Shaping a minibinder to a phycobilisome protein

The target was a protein of the phycobilisome, the light-harvesting antenna of cyanobacteria (Cyanophyceae). Its site was a helical surface with a largely aromatic and aliphatic centre, flanked by charged residues.

Target sequence: MYAINNQLSQQCIEADGRYLDAVEIRTFEKFAESYQTRLQVYQEVQQNSDALVLGALKKLSRRHPELIRKSGKRCHYDLSSTLRYAALSMLRDDVRFFDETVIIWLDTVLVAHRKYSKCTEAYTFLAEEIAHQLSHDAAHLLQPYMDSVIQLLDSHVK

Starting binder, 74 residues: MSRREREAREAAEIARFLLRAYERAVERGYEELAERKFRRYVEFLLEDIENPEIAEAVELLLEDPEEALRRLER

The binder's first helix laid Phe17, Ala21, Arg24 and Ala25 along the target between Ile104 and Ala112. Its loop met target Phe97, Glu100 and Thr101, and its second helix ran past target Trp105 toward Tyr77 and Lys73. All structures and outcomes were computed, not measured, and changes in binding reflect how a model judged each predicted interface.

The starting design served as the first lead and received A34I, K37W and E47Q, all in its second helix. Ala34 had grazed target Trp105, Lys37 had lain against it while hydrogen-bonding to the target's Thr101 backbone, and Glu47 had paired with target Lys73. The variant was predicted to be the weaker binder. Ile34 and Trp37 added packing, but this probably failed to repay the loss of the backbone bond and the salt bridges from binder positions 28 and 47.

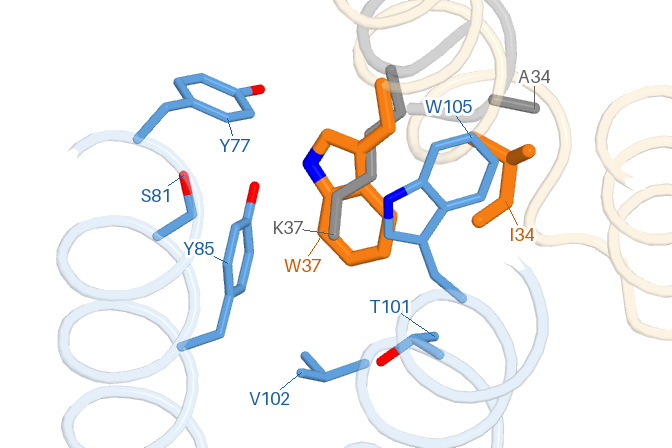
K37W and A34I, with old side chains in gray, new ones in orange and target residues, including Tyr85, Thr101 and Trp105, in blue. The close-ups each come from a single predicted structure, whose polar contacts are dashed; some don't hold up in repeat predictions, and the text doesn't count them.

L18G, K37V and D48Y replaced the same lysine, a first-helix leucine that brushed target Trp105 and Val109, and a second-helix aspartate with no lasting contact. The variant was expected to bind far less tightly than the current lead. It could not be placed reliably, perhaps because glycine and valine both suit helices poorly.

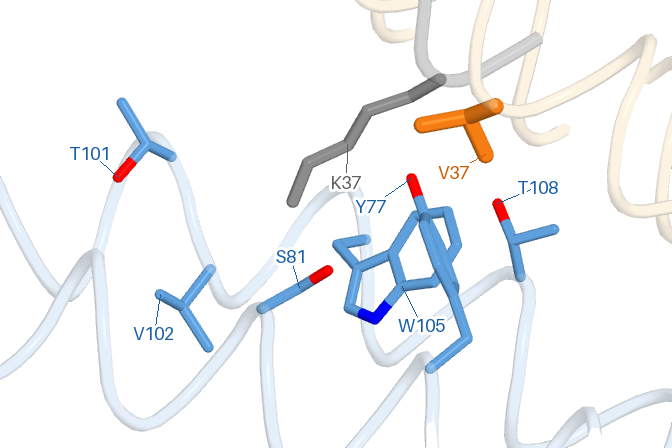
K37V near target Thr101, Val102 and Trp105.

F44Y added a hydroxyl to a second-helix ring resting on target Lys73, Arg74 and Tyr77. The computed verdict was an equivalent binder. Tyr44 hydrogen-bonded to target Arg74 and Asp78, while binder Tyr41 lost its hold on target Tyr77 and Asp78, suggesting an even exchange.

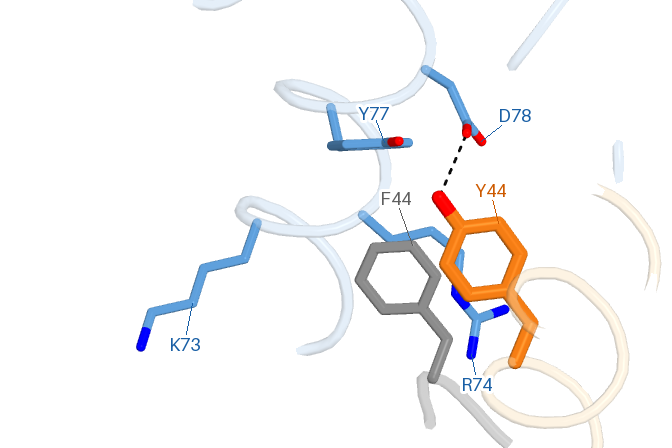
F44Y among target Lys73, Arg74, Tyr77 and Asp78.

A21W, A34M and F44W enlarged that ring and two alanines facing target Trp105, of which Ala21 also touched target Thr108. Predicted binding was impaired. No dependable complex emerged, though tryptophan may have been too large for the close fit at binder position 21.

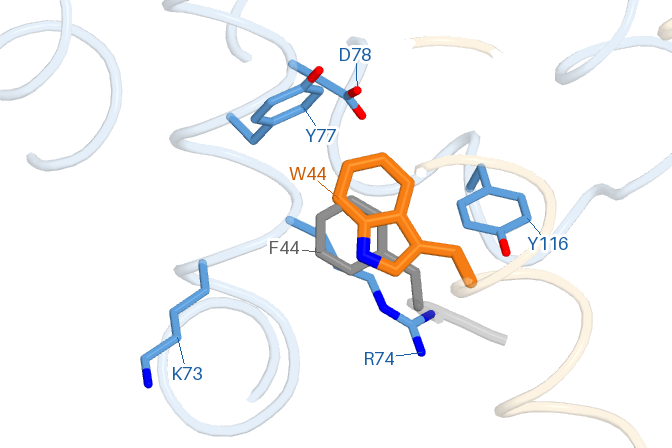
F44W beside target Lys73, Arg74 and Tyr77.

E13S removed a first-helix charge that had no stable partner on the target. The modelled binder was neither stronger nor weaker. Ser13 found no partner either, and a new backbone hydrogen bond between binder Phe44 and target Arg74 brought no evident benefit.

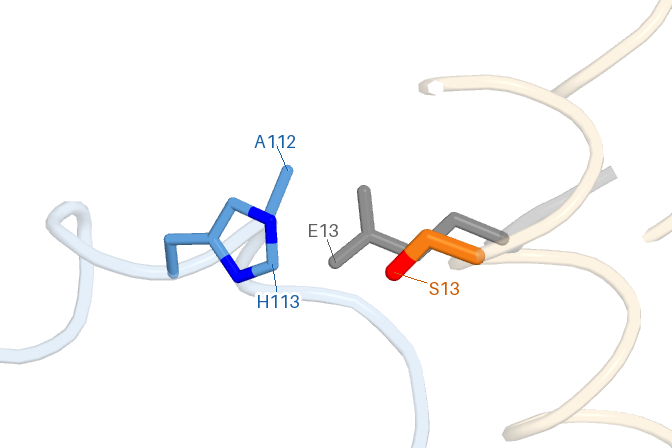
E13S near target Ala112 and His113.

L33W, R40F and Y41M altered the second helix, where Leu33 touched target Thr101 and Arg40 touched target Tyr77. Tyr41 had nestled against target Tyr77, Trp105 and Val109 and hydrogen-bonded to target Asp78. Looser binding was predicted. The binder's placement was uncertain, but methionine could not have reproduced the tyrosine's hydroxyl bond, one possible cost.

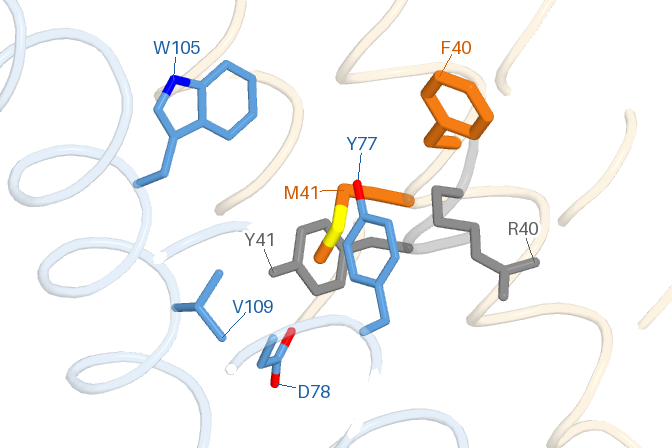
Y41M and R40F with target Tyr77, Asp78, Trp105 and Val109.

E13K reversed the charge of the binder's unengaged Glu13. The prediction was an equivalent binder. Lys13 lay near the similarly charged target Arg114, apparently a tolerable arrangement at the edge of the site.

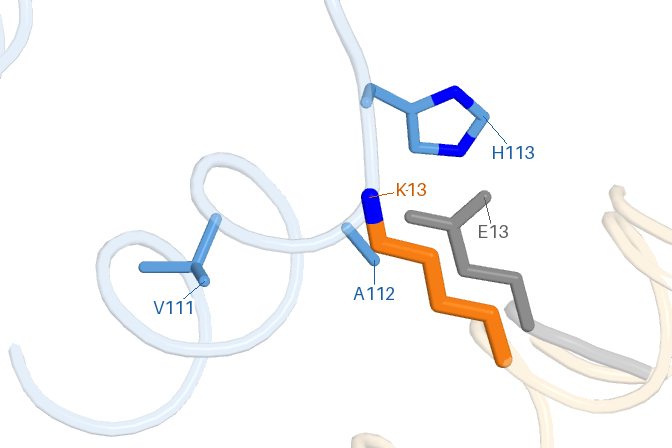
E13K near target Val111, Ala112 and His113.

R40Y replaced the arginine lying against target Tyr77. Computed binding was essentially unchanged. Tyr40 kept that contact and hydrogen-bonded to target Arg74 and Asp78, but binder Tyr41 again lost target Tyr77 and Asp78. As with F44Y, an added tyrosine seemed to compete with the existing one.

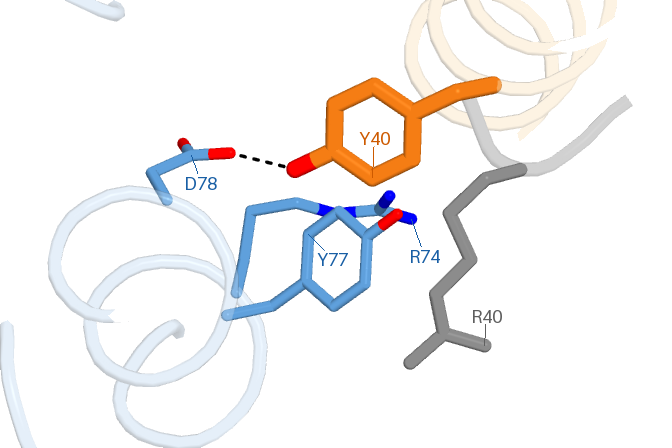
R40Y with target Arg74, Tyr77 and Asp78.

E47M replaced the glutamate that formed a salt bridge with target Lys73. The variant was predicted to be neither stronger nor weaker. Met47 made no lasting contact, so the bridge was probably worth little, as is common for exposed ion pairs.

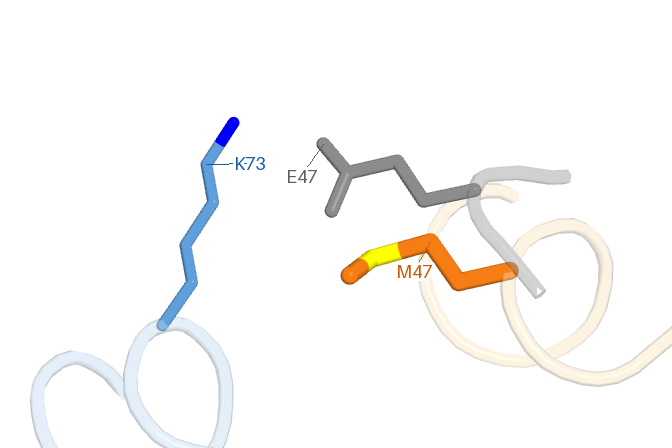
E47M beside target Lys73.

Y22F, F44Y and E47L changed a first-helix tyrosine that skimmed target Trp105 and both residues contacting target Lys73. The variant was expected to bind less tightly. It gave no trustworthy geometry, and since F44Y and loss of the salt bridge had each been tolerated, the cause remained unclear.

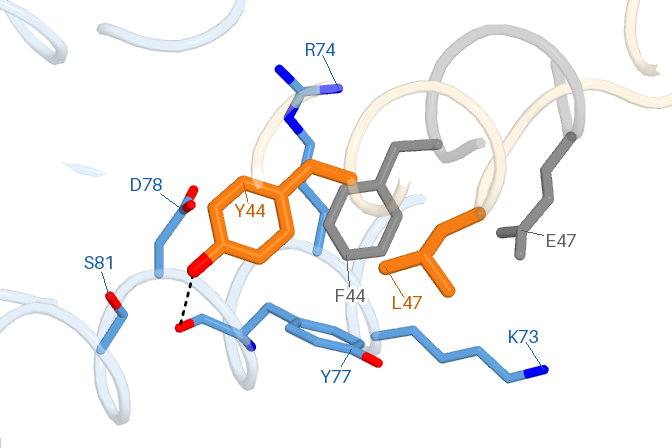
F44Y and E47L near target Lys73, Arg74, Tyr77 and Asp78.

R28L, still made on the starting design, replaced a first-helix arginine paired with target Glu100. The computed verdict was an improved binder, which became the current lead. Leu28 rested against the same glutamate, suggesting that a compact nonpolar contact served better here than a flexible, charged one.

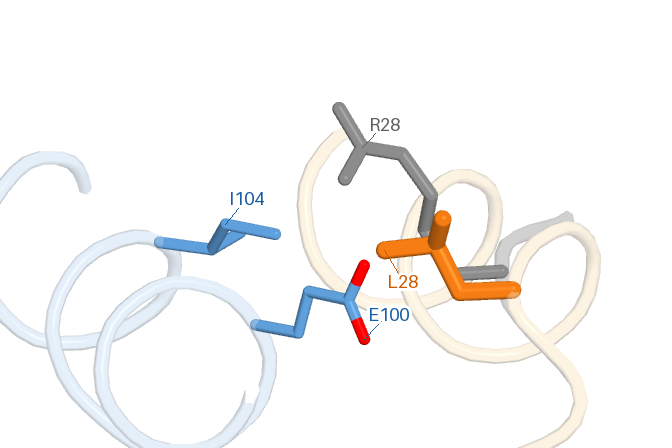
R28L with target Glu100 and Ile104.

L18V, Y30A and D48E came next. Leu18 and Asp48 had only grazed the target, whereas the loop's Tyr30 covered target Phe97, Glu100 and Thr101 and hydrogen-bonded to the glutamate. Predicted binding was severely impaired. Ala30 touched only target Glu100, and binder Ala25 left target Trp105. Loss of the ring was the likeliest cause, although it was not tested alone.

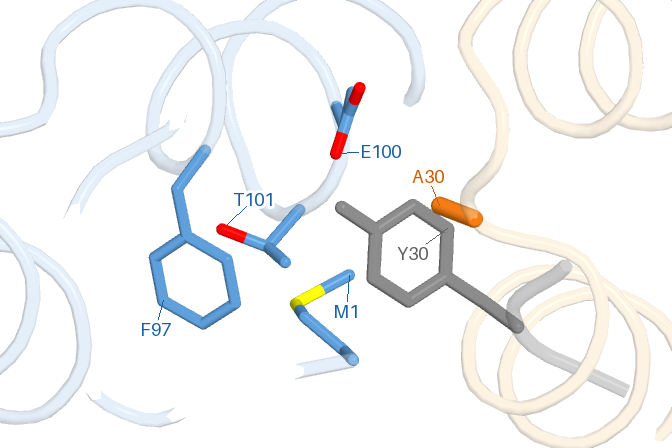
Y30A opposite target Phe97, Glu100 and Thr101.

K37R exchanged the lysine spanning target Trp105 and the Thr101 backbone for another cation. The variant was predicted to be the stronger binder and was carried forward. Arg37 kept both contacts, while binder Arg20 and Arg24 took over from Phe17 at target Thr108. The flat guanidinium group may have been better at combining a backbone hydrogen bond with packing against an aromatic ring.

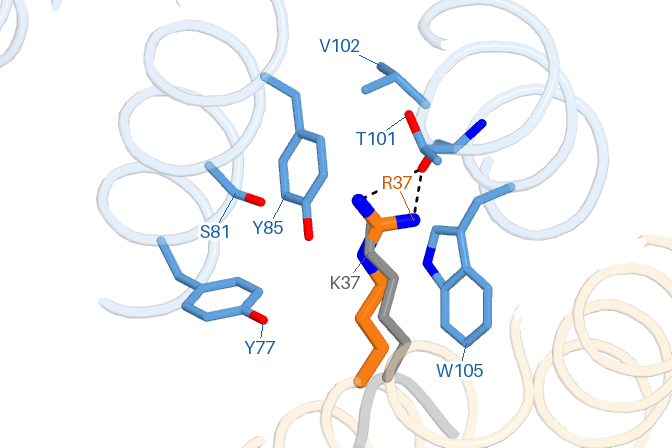
K37R among target Tyr85, Thr101, Val102 and Trp105.

E13Q, L28I and Y30V altered the free Glu13, the leucine now touching target Glu100 and Ile104, and the loop tyrosine bonded to target Glu100. Much weaker binding was expected. Gln13 stayed free, Ile28 met target Glu100 and Thr101, and Val30 retained only target Phe97. This again pointed to the tyrosine, though the isoleucine may have contributed.

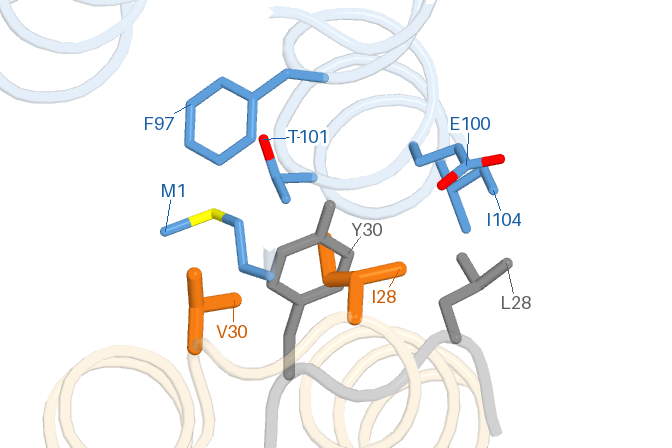
Y30V and L28I with target Phe97, Glu100, Thr101 and Ile104.

In the L18I, R24K and D48E variant, the outgoing Leu18 and Asp48 had brushed target Val109 and Lys70, respectively, while Arg24 had touched target Ile104 and bonded to target Thr108. The prediction was an improved binder, and all three changes were kept. Lys24 preserved the arginine's contacts and Ile18 remained marginal, but Glu48 gained a hydrogen bond to target Ser71 and a salt bridge with target Arg74. Its longer reach plausibly helped, although D48E had made neither contact alongside L18V and Y30A.

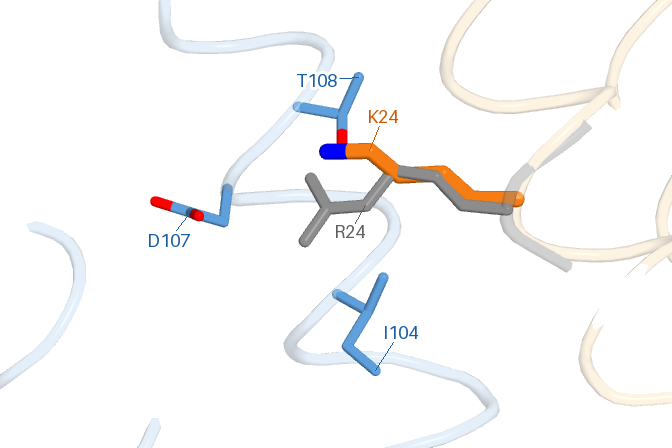
R24K beside target Ile104, Asp107 and Thr108.

A25N, R37L and F44Y replaced the alanine on target Trp105, the arginine bonded to target Thr101, and the ring on target Lys73, Arg74 and Tyr77. Modelled binding was greatly impaired. The binder shifted, and although Asn25 and Tyr44 formed new hydrogen bonds, Leu37 lost the one to the target backbone. That loss, or crowding at binder position 25, may have outweighed the gains.

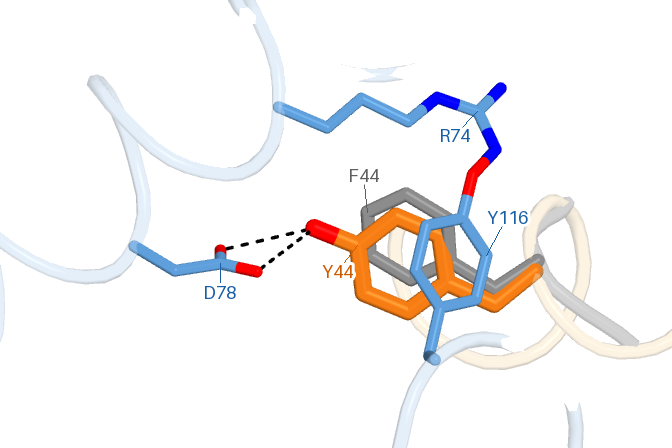
F44Y near target Arg74, Asp78 and Tyr116, with the old binder laid onto the new pose.

I14W, Y41R and E48W removed a first-helix isoleucine touching target Lys115, the tyrosine linking target Asp78, Trp105 and Val109, and the glutamate engaging target Ser71 and Arg74. The variant was predicted to be much the weaker binder. It sat differently, with Trp14 on target Arg74 and Trp105, Trp48 on target Lys73 and Arg74, and Arg41 on target Trp105 alone. Added bulk and lost polar bonds probably upset the fit.

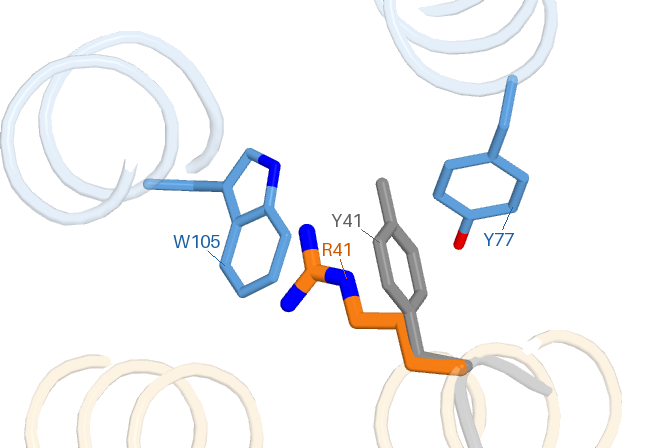
Y41R near target Tyr77 and Trp105, with the old binder superimposed on the new pose.

F17H, R20L and Y22R lay in the first helix, where Phe17 touched target Val111 and Ala112, Arg20 touched target Thr108, and Tyr22 grazed target Trp105. The variant was expected to bind more tightly and became the current lead. His17 kept its predecessor's contacts and joined Leu20 on target Thr108, Arg22 stayed peripheral, and binder Ile14 reached target His113. Closer packing around the threonine may explain the gain, but no change was isolated.

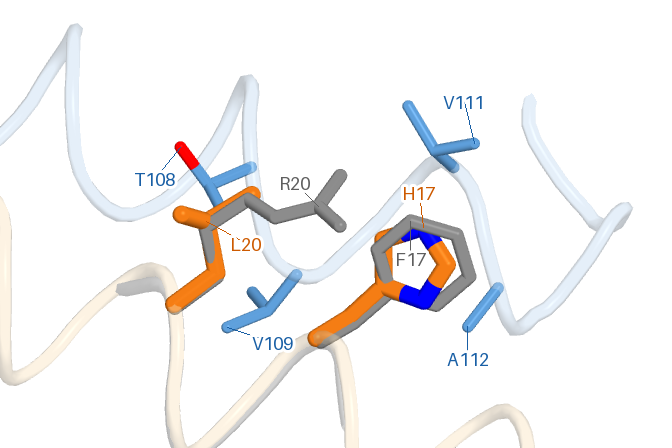
F17H and R20L with target Thr108, Val111 and Ala112.

K24Y, L28A and F44W replaced the lysine on target Ile104 and Thr108, the leucine on target Glu100, and the phenylalanine on target Lys73, Arg74 and Tyr77. The computed verdict was a greatly impaired binder. Tyr24 lacked the bond to target Thr108, Ala28 offered target Glu100 less surface, Trp44 missed target Lys73, and binder Tyr41 lost its bond to target Asp78. These losses may have acted together.

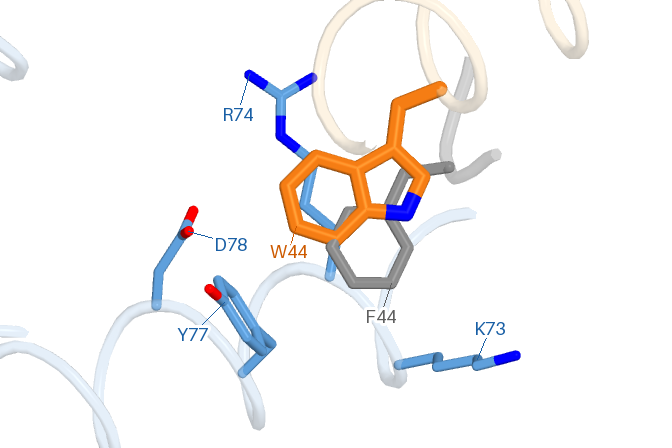
F44W among target Lys73, Arg74, Tyr77 and Asp78.

The best design thus carried F17H, L18I, R20L, Y22R, R24K, R28L, K37R and D48E. It was predicted to bind far better than the starting design, through a confidently modelled interface.

Final sequence: MSRREREAREAAEIARHILLAREKAVELGYEELAERRFRRYVEFLLEEIENPEIAEAVELLLEDPEEALRRLER

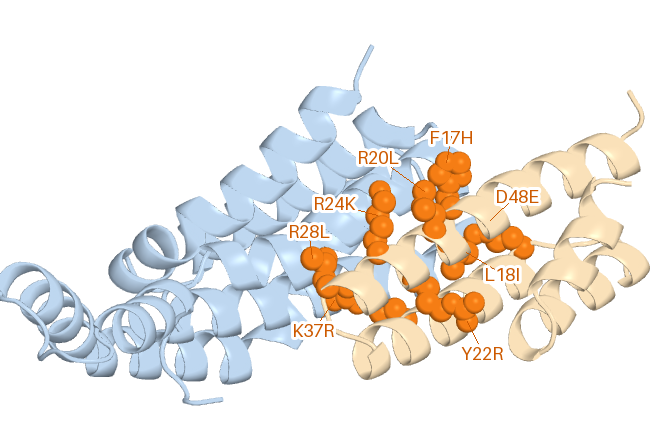
The final complex, with the target in pale blue, the binder in pale orange and side chains that differ from the start as orange spheres.

Overall, the predictions favored a binder that surrounded target Trp105 with small residues at positions 21 and 25, an arginine at 37 that also bonded to the target's Thr101 backbone, and a tyrosine at 41 that reached target Asp78. They favored Tyr30 and Leu28 against target Glu100, and kept Phe44 across target Lys73, Arg74 and Tyr77, where tyrosine alone did as well. Leu28 and Arg37 had the clearest support, each having been tested singly. His17, Leu20 and Lys24 around target Thr108, and Glu48 toward target Ser71, were favored only as members of groups, while binder positions 13 and 47 tolerated the single changes tried. Extra tyrosines near target Asp78 merely traded contacts. The predictions disfavored combinations that removed the binder's Tyr30 or Tyr41, made position 37 nonpolar, or introduced tryptophan into the interface.